# Nanobody variants against a bacterial phosphoribosylglycinamide formyltransferase

A tryptophan on a helix, beside an exposed strand, marks this site on bacterial phosphoribosylglycinamide formyltransferase, an enzyme of purine synthesis. All structures and binding effects described here are computed predictions, not experimental measurements.

Target sequence: MSLATVVLVSGNGSNLQAIIDAVQQGLDVQIRSVISNNPHAFGLERAKKAGIPAHAIDHKQFATRSDFEAALSKQIDIYHPDIIVLAGFMRQLTPPFVARYQGKMINVHPSLLPKYPGLNTHERVLQAGEIIHGVTIHYVTEDIDCGPIIAQANLTIGPGETIESLKKRIHTLEHDLYPKVLSWLAQGHISPLT

Starting nanobody: EVQLVESGGGVVQPGGSLRLSCAASGFTLSDYAMYWYRQAAGIERELIASIYGTGNTYYVKSVKGRFTISRDNSENTMYLQMNSLRAEDTGLYYCAKTLSERGPDYTVQYFFWLYWGQGTLVTVSS

Predicted starting complex, target first:
Amino acid sequence: MSLATVVLVSGNGSNLQAIIDAVQQGLDVQIRSVISNNPHAFGLERAKKAGIPAHAIDHKQFATRSDFEAALSKQIDIYHPDIIVLAGFMRQLTPPFVARYQGKMINVHPSLLPKYPGLNTHERVLQAGEIIHGVTIHYVTEDIDCGPIIAQANLTIGPGETIESLKKRIHTLEHDLYPKVLSWLAQGHISPLT
Amino acid sequence: EVQLVESGGGVVQPGGSLRLSCAASGFTLSDYAMYWYRQAAGIERELIASIYGTGNTYYVKSVKGRFTISRDNSENTMYLQMNSLRAEDTGLYYCAKTLSERGPDYTVQYFFWLYWGQGTLVTVSS
């Protein structure tokens, strides 16, 4: 059985596109839906082009964060995902929502966590004089960027690295790593005893 | 060929100490995240301690303050010093290494798919 997924996006969705492309090349993953809190997210257009059900749930239409997350959960649960994939989803999720999907929700972060949580990681890494940078894929817990690490990929920062060149290299690395992690999770979905 | 060989297990009374060793071959131990797991009868393996390439360490609550993970890079060996042992520490102790692969200019580690040693038995009994 393919690993069933729902992908959450807020913007461009380049990591979503990398996963779509990998599925077309034989990755044993089913993208059952793409959901965004932003009705203008380009990730929704990527989903439509690939024939994947796309939904916008605009958080501005809800009186509370709890009401928004109830609607989000209802939409997610229609698709019965094994894994919920955060691919540039920019809303901070509440502890009850995270607890509902404990062990099912994964995220990609452009740093070698626990170093450089939060935003602007490429700039912060270069300003600190780091010689190593990378990408972390982890389970989502109630603590931002602190969940159990599934995989990390690191690369060496070379002479003449700029914020723009490093960002591009890290994006390429993310696009390679996320489909690989999903492949391993799909294998683990079949139980390690088989 | 990657090999992990645990040793140093045995029978000890409550409150006693043991030091476990994990001799690694086929790779440089300090390049990877390394772990100690334990398995009590009828229970799944549980993580107890970690050491990362940076030297940073992690301990689960039940062993923190009693157990110390360390390594000797010149001997390519990881250790677990276990003090103040309790009956609930009885079990088969495994060392483990992250699964890894290399890309053109990067290295990947997978933290939930581990390469395991054979285990060494620790029995804490009066």
């Amino acid at each position: 059985m393919s690993l069933a997924t729902v992908v959450l996006v807020s913007g461009n969705g380049s990591n979503l596109q990398a996963i779509i492309d990998a599925v077309q090349q034989g990755l044993d993953v089913q993208i059952r839906s793409v959901i965004s809190n932003n009705p203008h997210a380009f990730g929704l257009e990527r989903a439509k082009k690939a024939g994947i059900p796309a939904h916008a749930i605009d958080h501005k239409q809800f009186a509370t964060r709890s009401d928004f997350e109830a609607a989000l959960s209802k939409q997610i649960d229609i698709y019965h995902p094994d894994i919920i994939v955060l691919a540039g989803f920019m809303r901070q999720l509440t502890p009850p929502f995270v607890a509902r999907y404990q062990g099912k929700m994964i995220n990609v972060h452009p740093s070698l966590l626990p170093k450089y949580p939060g935003l602007n990681t490429h700039e912060r890494v270069l300003q600190a004089g780091e010689i190593i940078h990378g990408v972390t894929i982890h389970y989502v817990t109630e603590d931002i960027d602190c969940g159990p690490i599934i995989a990390q990929a690191n690369l060496t920062i070379g002479p003449g690295e700029t914020i723009e060149s490093l960002k591009k290299r890290i994006h390429t690395l993310e696009h390679d790593l996320y489909p690989k992690v999903l492949s391993w999770l799909a294998q683990g979905h079949i139980s390690p005893l088989t | 060929e990657v090999q992990l060989v645990e040793s140093g297990g045995g029978v000890v009374q409550p409150g006693g100490s043991l030091r476990l060793s994990c001799a690694a071959s086929g790779f440089t131990l300090s390049d990877y995240a390394m772990y100690w797991y334990r398995q009590a009868a009828g229970i799944e393996r549980e993580l107890i301690a970690s050491i990362y390439g940076t030297g940073n360490t992690y301990y689960v609550k039940s062993v923190k303050g009693r157990f110390t993970i360390s390594r000797d890079n010149s001997e390519n060996t990881m250790y677990l010093q276990m003090n103040s042992l309790r009956a609930e520490d009885t079990g088969l102790y495994y060392c483990a290494k992250t699964l890894s692969e290399r890309g053109p200019d990067y290295t990947v580690q997978y933290f939930f798919w581990l390469y395991w040693g054979q285990g060494t038995l620790v029995t804490v009994s009066s």

Numbering is sequential along each chain and follows no antibody scheme. The binder's third complementarity-determining region (CDR3) pairs with the target strand from Ile150 to Asn154 and rests against that tryptophan, Trp184. Each variant carries one binder mutation and is compared with the parent sequence, the best design so far.

## Gly53Ile

Binder Gly53, in CDR2, has no steady contact with the target. How does Gly53Ile bind compared with the parent sequence?

Result: It is predicted to bind more tightly and is carried forward. Ile53 meets target Ile132 and Asn154, while binder Tyr52 and Thr54 gain target Pro114 and Leu112, respectively. The added nonpolar contact probably seats CDR2, although binder Trp113 leaves target Ile150.

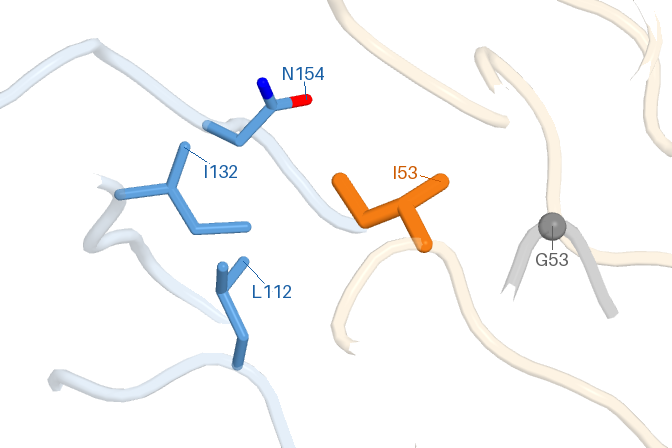
Gly53Ile is shown with the old residue gray, the new one orange, and target Leu112, Ile132 and Asn154 blue. Here and below, any dashes link polar atoms that lie close in one sampled model; some don't hold up in repeat predictions, and the text doesn't count them.

## Tyr106Leu

In CDR3, Tyr106 lies against target Leu173 and hydrogen-bonds to Asp176 on the same helix. True or false: Tyr106Leu weakens predicted binding.

Result: True, by a wide margin. No reliable pose emerges. Leucine lacks both the ring and the hydroxyl, and either loss could be responsible.

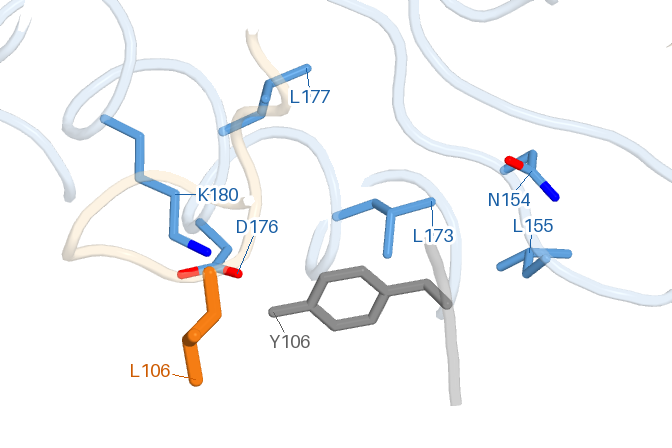
Tyr106Leu is overlaid on the parent's pose near target Leu173 and Asp176.

## Phe111Leu

Phe111, in CDR3, covers target Ile149, Ile150, Ala151 and Gln152, with a backbone hydrogen bond to Ile150. Is the binder improved by Phe111Leu?

Result: It appears not; predicted binding worsens sharply. The binder cannot be placed with confidence, perhaps because leucine covers the strand less well than a flat ring.

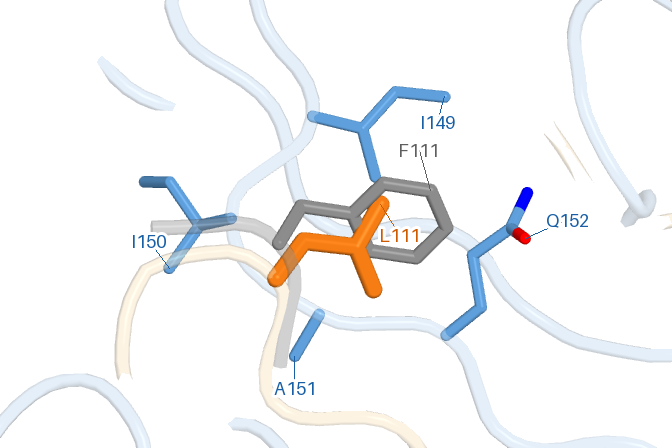
Phe111Leu appears beside target Ile149 through Gln152.

## Phe112Gly

Neighboring Phe112 touches target Tyr139, Ile150 and Ile190. Would you expect Phe112Gly to bind less or more avidly than the parent sequence?

Result: About equally avidly, by prediction, so Phe112 stays. Glycine only grazes target Ile150, Ser191 and Pro192. The contacts do not explain why losing the ring costs so little.

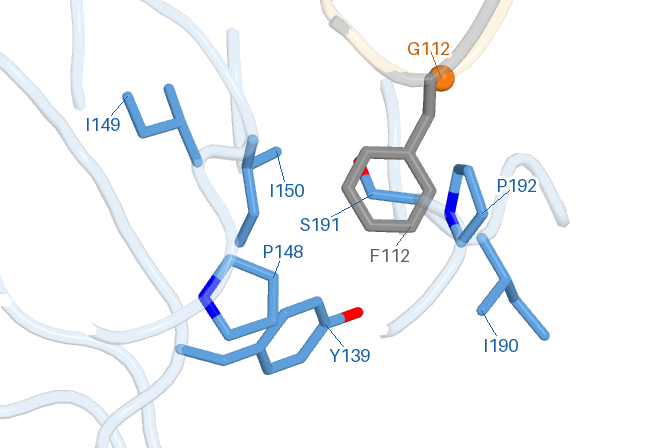
Phe112Gly is drawn with target Tyr139, Ile150 and Ile190 through Pro192.

## Thr54Asp

In CDR2, Thr54 rests on Leu112 and Lys115 of a target loop. How does Thr54Asp bind relative to the parent sequence?

Result: It is predicted to bind more weakly. Asp54 forms a salt bridge with target Lys115 but gives up Leu112, and binder Ile53 loses target Ile132 and Asn154. The charge pair apparently fails to repay the lost packing.

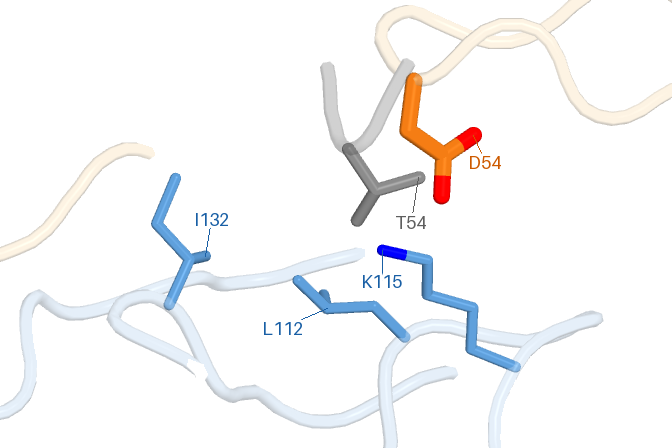
Thr54Asp appears with target Leu112, Lys115 and Ile132.

## Phe111Arg

Binder Phe111 lies across target Ile149 through Gln152. True or false: Phe111Arg makes a weaker binder.

Result: True, it is predicted to be far weaker, with no dependable pose. A flexible, charged side chain probably suits this largely nonpolar patch poorly.

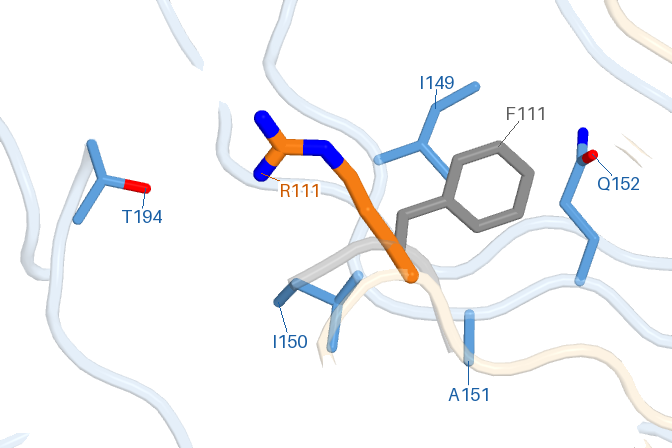
Phe111Arg is shown with target Ile149 through Gln152 and Thr194.

## Ile53Phe

Binder Ile53 contacts target Ile132 and Asn154. Does Ile53Phe improve the binder?

Result: It appears not; computed binding worsens. The ring keeps both contacts and adds target Leu112, but binder Thr54 loses that same leucine. The bulkier residue may displace its neighbor.

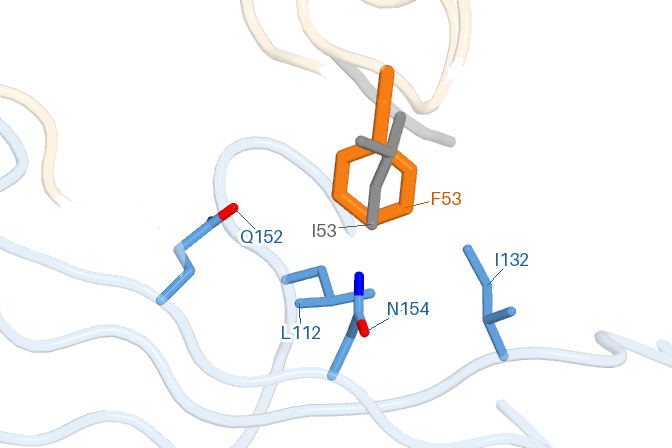
Ile53Phe sits among target Leu112, Ile132 and Asn154.

## Tyr106Asn

Binder Tyr106 engages target Leu173 and Asp176. Does the Tyr106Asn variant bind less or more avidly than the parent sequence?

Result: Much less avidly in the prediction, which yields no trustworthy pose. Neither polar asparagine nor nonpolar leucine replaces tyrosine, suggesting that this helix favors reach, packing and hydrogen bonding together.

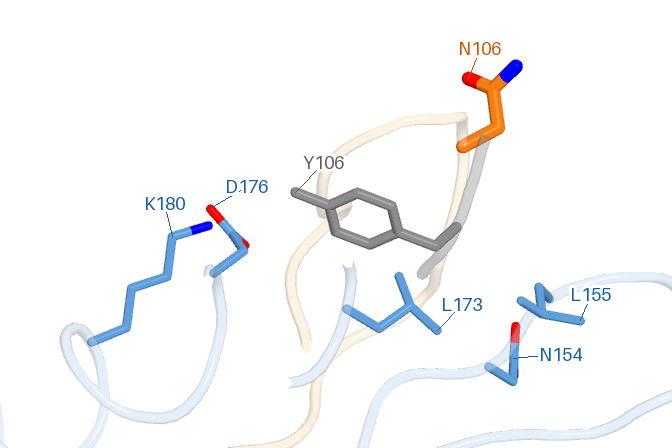
Tyr106Asn is drawn near target Leu173, Asp176 and Lys180.

## Thr54Tyr

Binder Thr54 sits against target Leu112 and Lys115. How does Thr54Tyr compare with the parent sequence?

Result: It is expected to bind far more weakly, and its placement is uncertain. The large ring may not fit where threonine does.

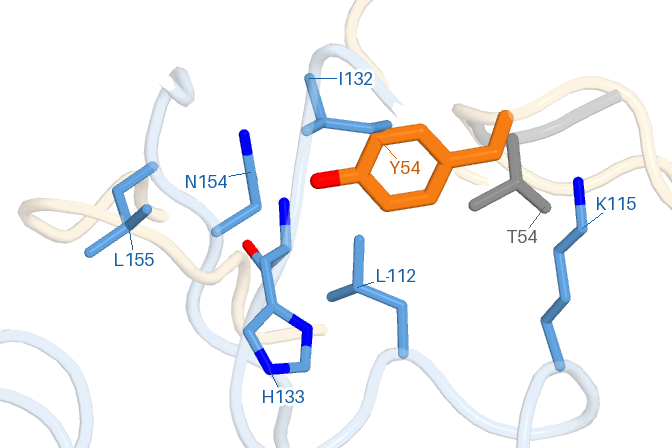
Thr54Tyr is overlaid on the parent's pose near target Leu112, Lys115 and Ile132.

## Phe111Tyr

The ring of binder Phe111 spans target Ile149 through Gln152. True or false: adding a hydroxyl through Phe111Tyr weakens binding.

Result: True, modelled binding becomes much weaker. No convincing pose is found. The hydroxyl may lack either room or a hydrogen-bonding partner.

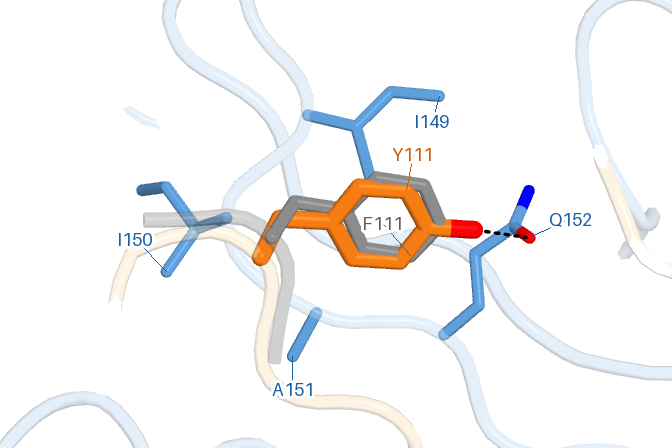
Phe111Tyr appears against target Ile149 through Gln152.

## Asn56Ser

Asn56, in CDR2, touches target Pro114 and Lys115. Is the binder improved by Asn56Ser?

Result: It appears so; predicted binding strengthens, and the mutation joins the parent sequence. Ser56 keeps only target Pro114, while binder Ile53 gains target Leu112 and binder Tyr106 settles against target Asp176. A smaller residue may let the loops sit closer.

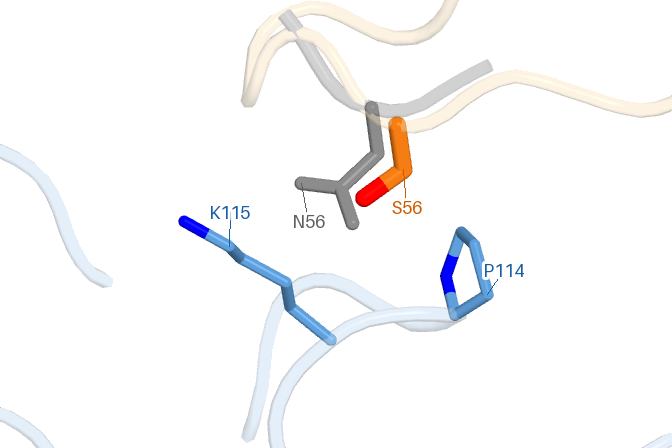
Asn56Ser is shown beside target Pro114 and Lys115.

## Tyr110His

Tyr110, in CDR3, contacts target Ala151 and Trp184 and hydrogen-bonds to the latter. Would you expect Tyr110His to bind less or more avidly?

Result: About equally avidly, as modelled, and Tyr110 stays. Histidine retains only the packing against target Trp184. Binder Phe112 takes over from Trp113 in touching that tryptophan, and binder Tyr106 loses its packing on target Asp176. A smaller ring seems sufficient here.

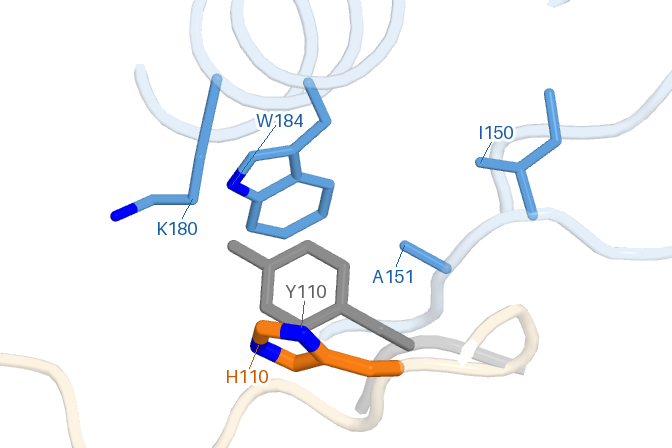
Tyr110His is drawn with target Ala151 and Trp184.

## Phe111Trp

Binder Phe111 still covers target Ile149 through Gln152. How does Phe111Trp bind compared with the parent sequence?

Result: It is predicted to bind far more weakly. Tryptophan keeps the same contacts and backbone bond, binder Phe112 gains target Trp184, and binder Tyr106 loses its packing on target Asp176. These small shifts do not explain so large a drop.

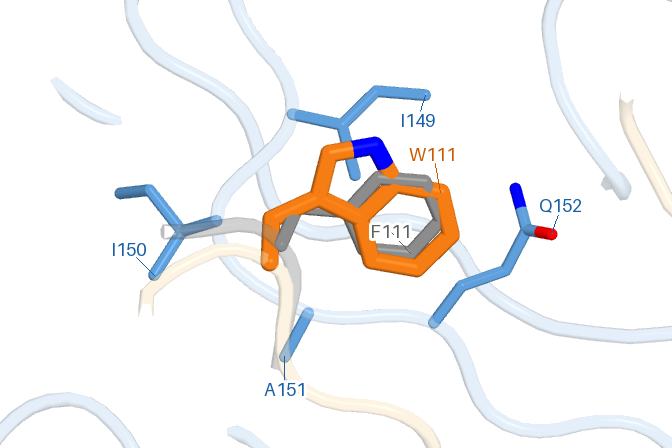
Phe111Trp lies beside target Ile149 through Gln152.

## Phe111Leu with Ser56

In the parent sequence carrying Ser56, Phe111 touches target Ile149 through Gln152. True or false: Phe111Leu weakens this binder.

Result: True, predicted binding falls steeply. Leucine keeps target Ile149, Ala151 and the backbone bond but no longer packs against Ile150 or Gln152, consistent with poorer coverage of the strand.

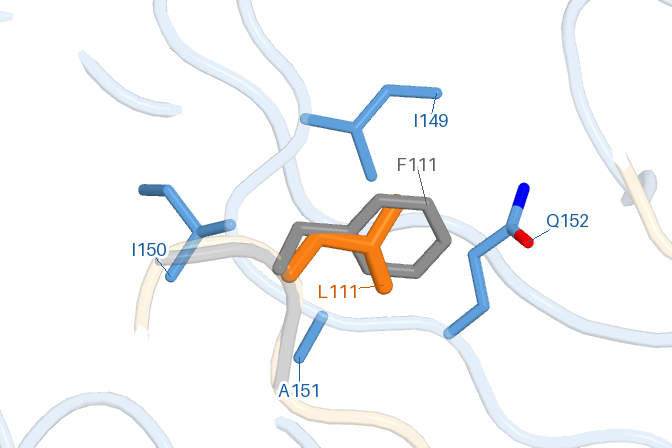
Phe111Leu is shown with target Ile149 through Gln152.

## Ile53Arg

Binder Ile53 now nestles among target Leu112, Ile132 and Asn154. Is Ile53Arg an improvement?

Result: It appears not; computed binding worsens greatly, and no reliable pose remains. Arginine probably brings too much length and charge to a mostly hydrophobic patch.

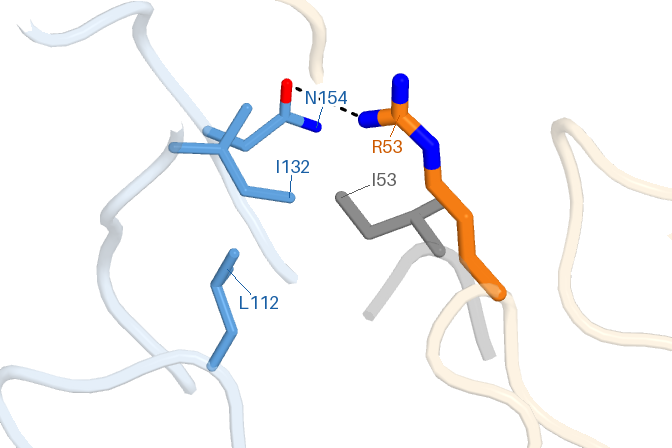
Ile53Arg appears with target Leu112, Ile132 and Asn154.

## Trp113Pro

Trp113, in CDR3, leans on target Trp184, His189 and Pro192. Does Trp113Pro bind less or more avidly than the parent sequence?

Result: Far more avidly, by prediction, and it is carried forward. Proline keeps target Trp184 and His189. Binder Phe112 gains a backbone hydrogen bond to target Trp184 and contacts with Leu185 and Ser191. Proline restricts the backbone and removes bulk, which may help its neighbor settle in.

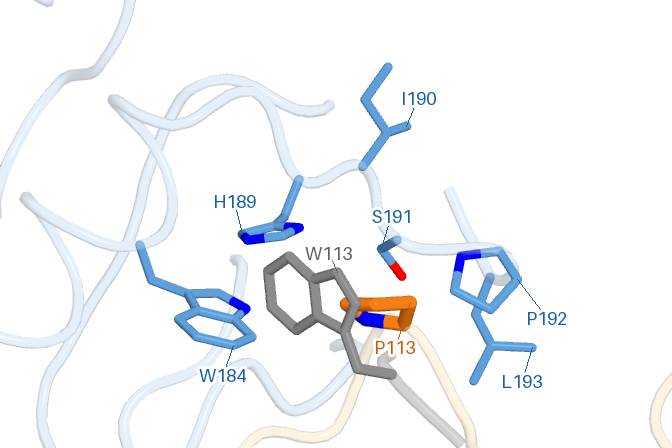
Trp113Pro is drawn near target Trp184, His189 and Pro192.

## Phe111Leu with Pro113

With Pro113 in the binder, Phe111 still spans target Ile149 through Gln152. How does Phe111Leu compare with this parent sequence?

Result: It is predicted to bind much more weakly. Leucine retains target Ile149, Gln152 and the backbone bond. Binder Phe112 loses its bond to target Trp184 and its contact with Leu185, and binder Tyr106 loses its packing on target Asp176. The phenyl ring may help position the whole loop.

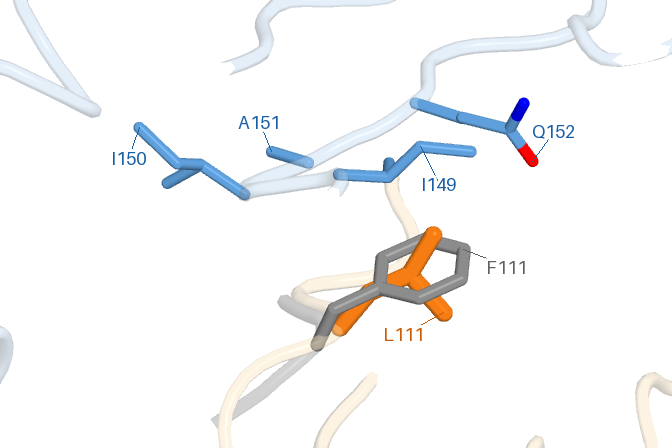
Phe111Leu sits next to target Ile149 through Gln152.

## Gly53Ile, Asn56Ser and Trp113Pro together

The best design in the series carries these three mutations. It has a confidently modelled interface and is predicted to bind far better than the starting nanobody.

Final sequence: EVQLVESGGGVVQPGGSLRLSCAASGFTLSDYAMYWYRQAAGIERELIASIYITGSTYYVKSVKGRFTISRDNSENTMYLQMNSLRAEDTGLYYCAKTLSERGPDYTVQYFFPLYWGQGTLVTVSS

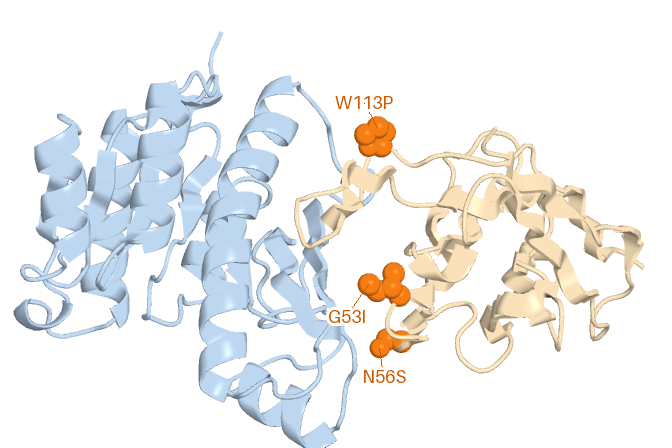
The final complex shows the target in pale blue, the binder in pale orange and the mutated side chains as orange spheres.

## What this target wants from a binder

The predictions favor a CDR3 that pairs its backbone with the target strand through binder positions 107, 109 and 111. They strongly prefer phenylalanine at 111, over that strand, and tyrosine at 106, against target Leu173 and Asp176. Near target Trp184, they favor proline over tryptophan at binder position 113. Binder positions 110 and 112 appear more tolerant, though both are varied only before Pro113 is present.

In CDR2, the predictions favor a branched hydrophobic isoleucine at 53, facing target Leu112 and Ile132, with compact threonine at 54 and serine at 56. They argue against charges or aromatic rings at 53 and 54, shorter side chains at 106, and even close relatives of phenylalanine at 111.